# Shaping a nanobody against a PilZ domain-containing protein

The starting design is a 115-residue nanobody whose three CDR loops rest mainly on the strands of a PilZ domain-containing protein from Gammaproteobacteria. All structures and binding outcomes here are computed, not measured.

Target: MPPLENADKPVKTNRKIILSGKNGQAHALLVDLSAQHAGVISQRGAKEGTELELIFEIPAFKQFVTLALSAVVSHRHRAKEGVYLKFSFTRNTPEEQAALEDFLAYKHRLLEMGRQQAHPHESLE

Starting nanobody: QVQLVESGGALVQPGGSLRLSCAASGFSIRGAVLRWYRQAPGKEREWVAGMSSFGGSTSYEDSVKGRFTISRDDARNTVYLQMNSLKPEDTAVYYCNVIRVEEYWGQGTQVTVSS

Predicted starting complex, target first:
């Protein structure tokens, strides 16, 4: 079976995330997520190639789970509210990958439902 | 109220064993990332052991591999650190760290290994 086409498409999100490295931890905002990448708005920059642990909670398998994923900064640029950092995941266990995919499938389903029900004067939260 | 409370720290002889416990209240450790840290006098706090939220992946600092084991009991809402073959270098305050949406720390438990 081919993988779901939407599994590689990033979804927008607005979740707290912790960036953890040898020099400590920083709180940031997870703003997009796919099976292979995460986009983060941070007040602290990081050079491309920097490896950090990304720690965030998602609903997966009918419960909340916290993922702690190793990732490397693949791209960065200034954004209105800080620095946008794009991370590429480097090592996921099969269980972590399955949780990401379960969450992404759920988010894509919500986006599809929202497109079917949206009105010009309503906002999605 | 949210709390993490470590216990089990003691004075032991080299080669001895201890089991540290970290009891969580006010939230569930199910689905959380679990870690132990330690801090010796005059040194920076260092990571010792970790366990993923799924419990299938554990990791250890090199100097404790094969001697220390992190475990969890979700039903008792408790994290453990089994410490075997203790050495004077293991003397430190040990801290429990649990991460869900927020990061939680205990106040620490003292382990002293006296030669």
């Amino acid at each position: 079976m081919p993988p779901l086409e939407n599994a590689d498409k990033p979804v927008k999100t607005n979740r707290k995330i912790i960036l953890s490295g040898k020099n400590g931890q920083a709180h940031a905002l997870l703003v997009d997520l796919s099976a292979q990448h995460a986009g983060v708005i941070s007040q602290r920059g990081a050079k491309e190639g920097t490896e950090l642990e990304l720690i965030f909670e998602i609903p997966a398998f009918k419960q909340f789970v916290t993922l702690a994923l190793s990732a490397v900064v693949s791209h960065r640029h200034r954004a209105k509210e800080g620095v946008y950092l794009k991370f590429s995941f480097t090592r996921n266990t099969p269980e972590e990958q399955a949780a990401l995919e379960d969450f992404l499938a759920y988010k894509h389903r919500l986006l599809e439902m929202g497109r079917q029900q949206a009105h010009p004067h309503e906002s999605l939260e | 109220q949210v709390q993490l409370v470590e216990s089990g720290g003691a004075l032991v002889q080299p080669g001895g064993s201890l089991r540290l416990s970290c009891a969580a209240s006010g939230f569930s450790i199910r689905g959380a990332v679990l870690r132990w840290y330690r801090q010796a006098p005059g040194k920076e706090r260092e990571w010792v052991a970790g366990m993923s939220s799924f419990g299938g992946s554990t990791s250890y600092e090199d100097s404790v591999k094969g001697r220390f084991t992190i475990s969890r009991d979700d039903a008792r809402n408790t994290v453990y650190l089994q410490m075997n073959s203790l050495k004077p270098e293991d003397t430190a305050v040990y801290y429990c760290n649990v991460i869900r949406v927020e990061e939680y720390w205990g106040q620490g438990t003292q382990v002293t290994v006296s030669s």

Numbering is sequential along each chain, with no antibody scheme. In CDR1, G31 hydrogen-bonds backbone to backbone with target T66, and V33 packs against that residue. CDR2 reaches a target helix, while CDR3 meets both charged and nonpolar side chains. Each step alters the incumbent, the best nanobody so far.

## F to N at position 54

Binder F54, in CDR2, packs against target V65, E95 and A99. Does asparagine lose or gain affinity?

It is predicted to lose affinity, and no reliable pose emerges. A small polar amide probably cannot replace the ring's nonpolar surface.

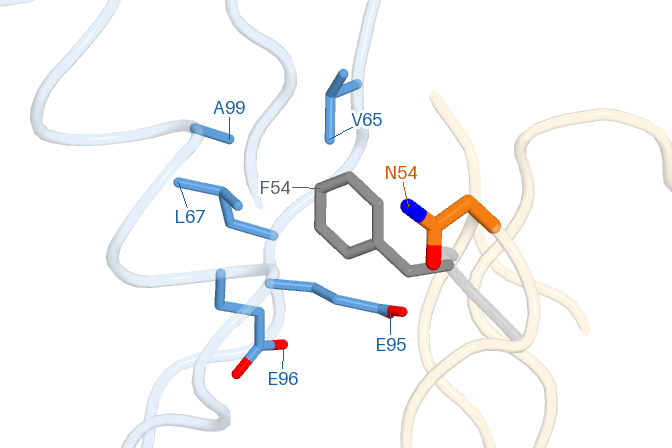
F to N at position 54 near target V65, E95 and A99, with the old side chain gray, the new one orange and target residues blue. Only one of the repeated predictions is pictured each time, with dashes for its possible hydrogen bonds; the text counts only contacts that most of the models share.

## S to H at position 57

Binder S57, in CDR2, only grazes target T93. Does histidine make the binder less effective?

No, it is predicted to be about equally effective, though its pose is uncertain. This peripheral position may matter little, and the incumbent stays.

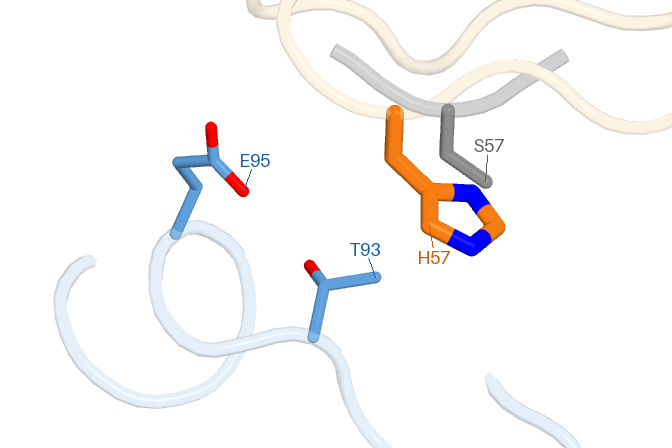
S to H at position 57 near target T93 and E95.

## I to V at position 99 and E to R at position 102

In CDR3, I99 packs on target I55 and E102 forms a salt bridge with target K16. If both change, which way does binding move?

Downward, most likely, with no trustworthy pose. Arginine may repel K16 and valine offers less surface, but their effects are not separated here.

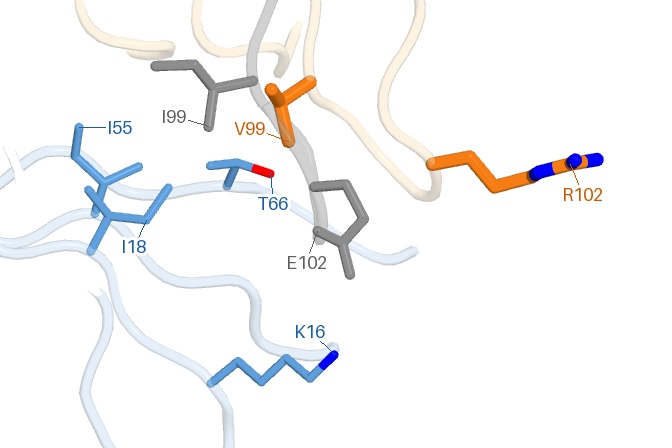
I to V at position 99 and E to R at position 102 near target K16 and I55.

## R to Y at position 100

Binder R100, in CDR3, forms a salt bridge with target E57. Is the tyrosine variant a weaker or stronger partner?

Weaker, the prediction suggests. Its placement is uncertain, but neutral tyrosine cannot supply the charge pairing.

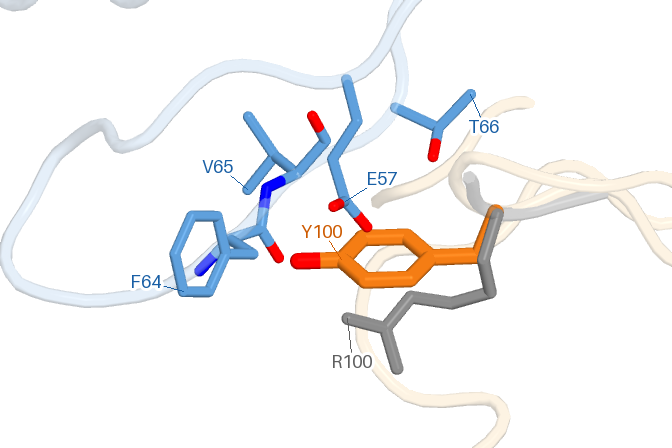
R to Y at position 100 near target E57 and T66, with the variant laid onto the earlier design's pose.

## I to V at position 99

Binder I99 rests on target I55. Does this substitution alone lose or gain affinity?

Predicted affinity falls, without a dependable pose. Being one carbon shorter, valine may cover I55 less well.

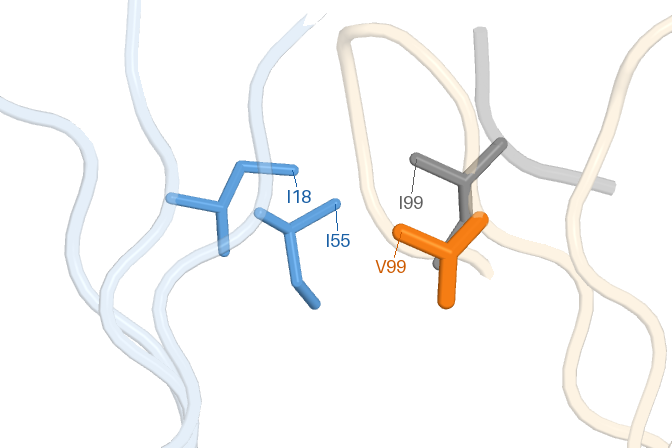
I to V at position 99 near target I18 and I55.

## S to K at position 52 and E to D at position 102

Binder S52, in CDR2, has no steady target contact, while E102 pairs with target K16. Do these substitutions make the binder less effective?

No, far more effective in the prediction, and this becomes the incumbent. K52 forms a salt bridge with target E96, packs on T93 and E96, and hydrogen-bonds to the A68 backbone. D102 keeps the K16 bridge.

Elsewhere, binder R35 gains a hydrogen bond to target S20, and framework Y37 gains one to target Q25. Binder E103 loses its own Q25 bond and packs on target I18. Lysine's reach and charge plausibly suit this acidic patch, but neither substitution is tested alone.

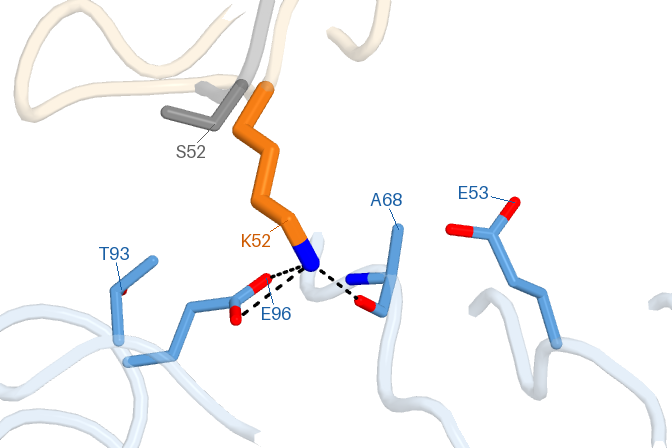
S to K at position 52 near target E53, A68, T93 and E96.

## V to I at position 101 and D to F at position 102

In CDR3, V101 packs on target E57 and D102 pairs with target K16. If the incumbent acquires both substitutions, where does binding go?

Sharply downward, by prediction. I101 still packs on E57, but F102 finds no steady contact. The missing salt bridge is a likely cause, though extra bulk at 101 may contribute.

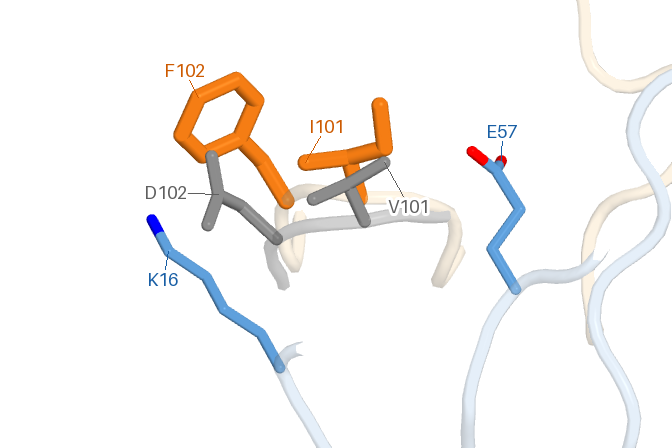
V to I at position 101 and D to F at position 102 near target K16 and E57.

## I to V at position 99 and D to N at position 102

Binder I99 touches target I55, and D102 bridges to target K16. Is this variant a weaker or stronger partner?

Weaker, as modelled. V99 still touches I55, but neutral N102 has no lasting contact, and binder V101 leaves target E57. Charge at 102 probably matters, although valine at 99 also fared worse alone.

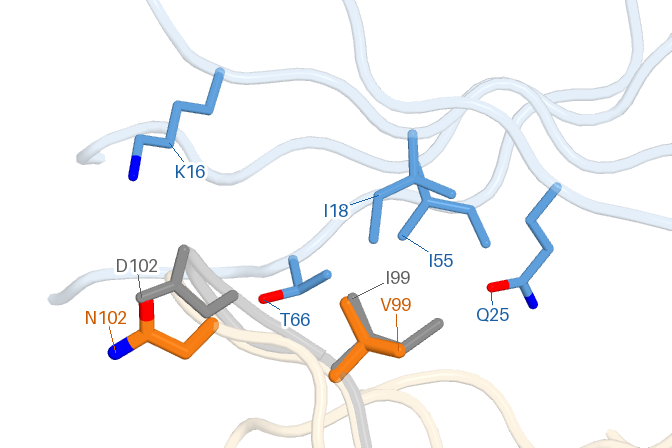
I to V at position 99 and D to N at position 102 near target K16 and I55.

## R to L at position 100

Binder R100 has its salt bridge with target E57 and a backbone hydrogen bond to T66. Does leucine lose or gain affinity?

It is expected to lose affinity. L100 merely brushes T66, while binder G31 loses its T66 bond and V101 its E57 packing. Arginine may steady neighboring contacts as well as its own.

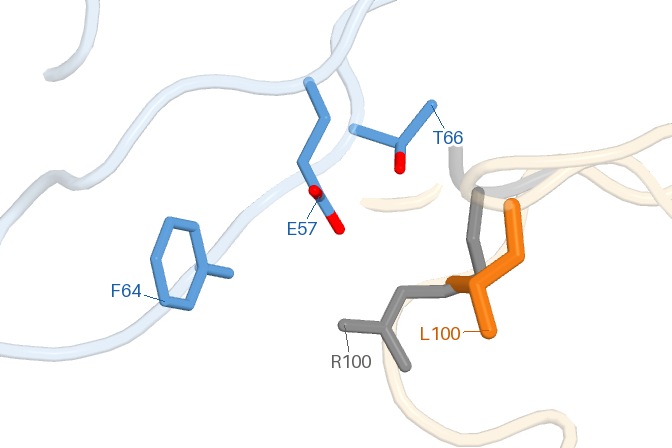
R to L at position 100 near target E57, F64 and T66.

## R to V at position 35

Binder R35, in CDR1, hydrogen-bonds to target S20 and forms a salt bridge with E53. Does valine make the binder less effective?

Yes, far less in the prediction, with no credible pose. Short, nonpolar valine can make neither interaction, which probably explains the drop.

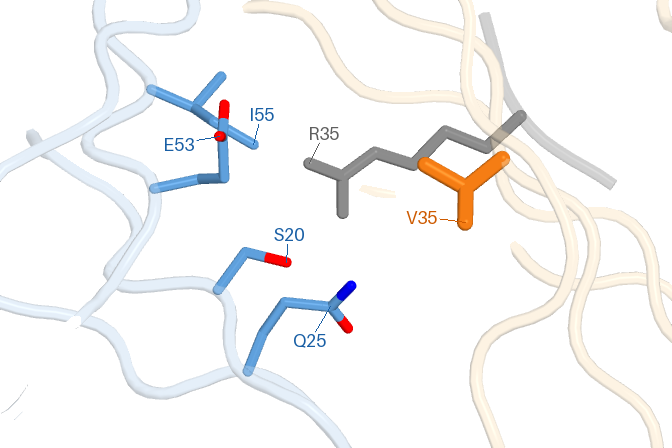
R to V at position 35 near target S20 and E53.

## I to P at position 99 and E to F at position 103

In CDR3, I99 packs on target I55, and E103 on target I18 and H27. With both replaced, which way does binding move?

Downward, most likely. P99 still meets I55 and F103 spreads over target I18, Q25, A26 and H27, but binder V101 loses target E57. Proline may distort the loop, though either substitution could be responsible.

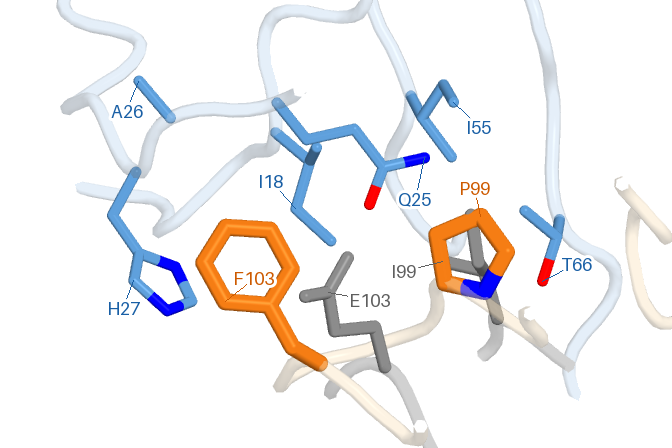
I to P at position 99 and E to F at position 103 near target I18, Q25, H27 and I55.

## V to A at position 101

Binder V101 lies against target E57. Is the alanine variant a weaker or stronger partner?

Stronger, the prediction indicates, and it becomes the incumbent. A101 keeps the E57 packing, and binder E103 gains a hydrogen bond to target H27. A smaller side chain may let CDR3 settle more comfortably.

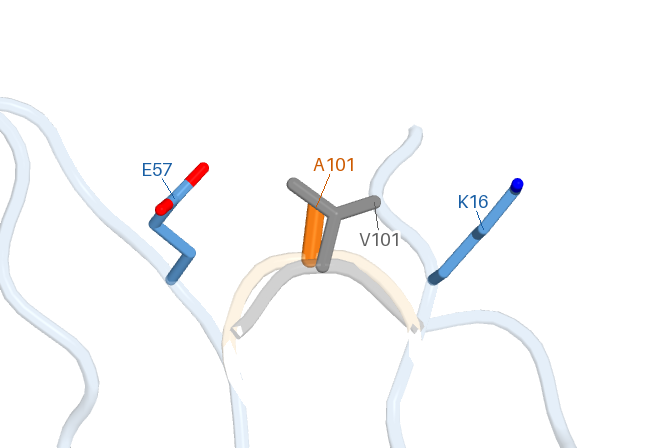
V to A at position 101 near target K16 and E57.

## R to Y at position 100, beside A101

Binder R100 still pairs with target E57. Does tyrosine lose or gain affinity in this incumbent?

Predicted affinity falls steeply. Y100 only skims target T66. Binder I99 gains packing on target I18, but the G31 bond to target T66 disappears, as does packing by A101 on target E57 and E103 on target H27. Losing the charged anchor seems to unsettle the interface.

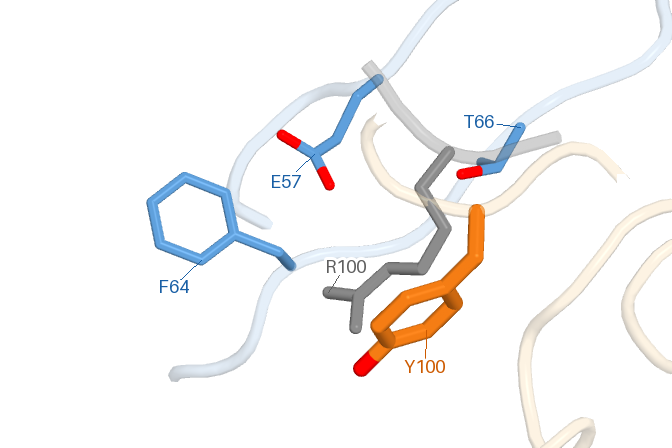
R to Y at position 100 near target E57, F64 and T66.

## S to G at position 53

Binder S53, in CDR2, hydrogen-bonds to the backbone of target T66. Does glycine make the binder less effective?

No, it is predicted to be more effective and becomes the incumbent. G53 hardly contacts T66 and binder V33 loses target A68, but binder F54 gains packing on target F61. Glycine's flexibility may help seat that ring, though the contacts alone do not explain the net gain.

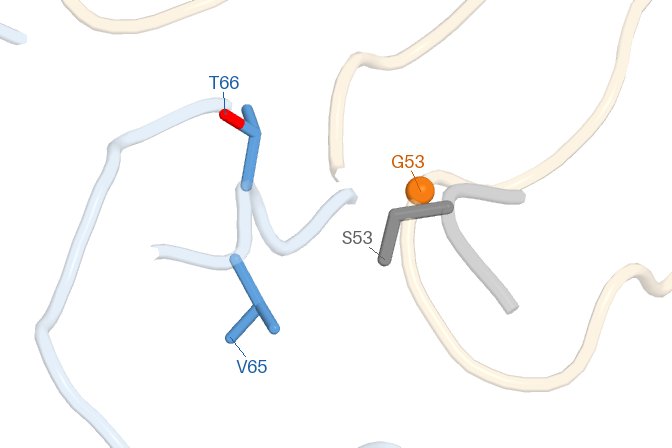
S to G at position 53 near target V65 and T66.

## A to Y at position 32 and K to F at position 52

Binder A32, in CDR1, grazes target T66. K52 now bridges to target E53 and E96, bonds to the A68 backbone and packs on T93 and E96. If both become aromatic, where does binding go?

Far downward, by prediction, with no convincing pose. Phenylalanine cannot pair with the glutamates and tyrosine may crowd the interface, but their shares are unknown.

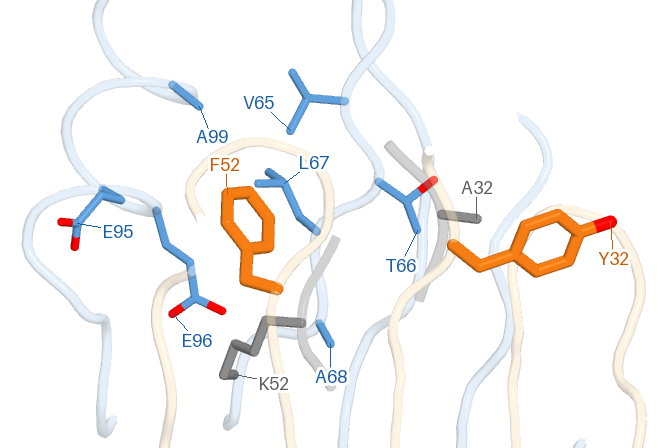
A to Y at position 32 and K to F at position 52 near target T66, A68 and E96.

## R to S at position 100

Binder R100 holds its salt bridge to target E57. Is the serine variant a weaker or stronger partner?

Much weaker, as computed. S100 scarcely reaches target E57 and T66. Binder A101 loses its E57 packing, though I99 gains target I18. Aromatic, aliphatic and small polar replacements all fall short, pointing to arginine's charge and reach.

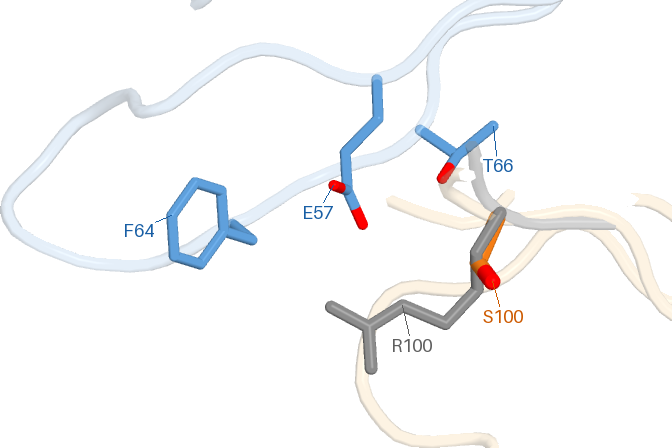
R to S at position 100 near target E57, F64 and T66.

## What this target wants

The best design carries K52, G53, A101 and D102. It has a confidently modelled interface and is predicted to bind far better than the start.

Final nanobody: QVQLVESGGALVQPGGSLRLSCAASGFSIRGAVLRWYRQAPGKEREWVAGMKGFGGSTSYEDSVKGRFTISRDDARNTVYLQMNSLKPEDTAVYYCNVIRADEYWGQGTQVTVSS

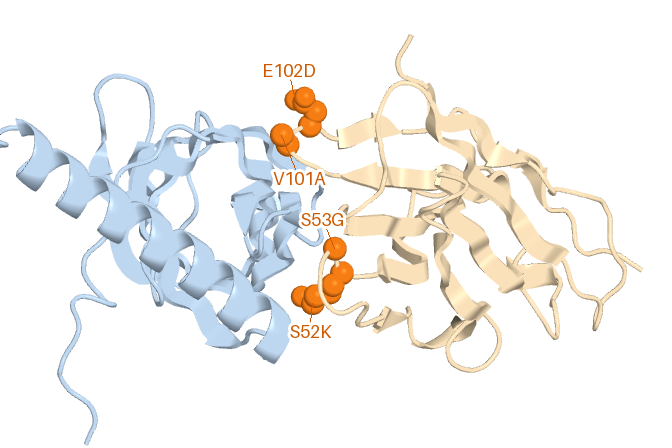
The whole final complex, with the target pale blue, the binder pale orange and side chains that differ from the start as orange spheres.

The predictions favor complementary charges. Long, basic binder side chains meet the target's glutamates: R35 with E53, K52 with E53 and E96, and R100 with E57. An acidic residue at binder position 102 meets target K16.

They also favor nonpolar packing, with binder F54 against target F61, V65, E95 and A99, and binder I99 against target I55. Small residues suit binder positions 53 and 101. Hydrogen bonds from binder G31, Y37 and E103 to target T66, Q25 and H27, respectively, round out the site.

The modelled results argue against removing those charges, shortening binder I99 or making binder position 54 small and polar.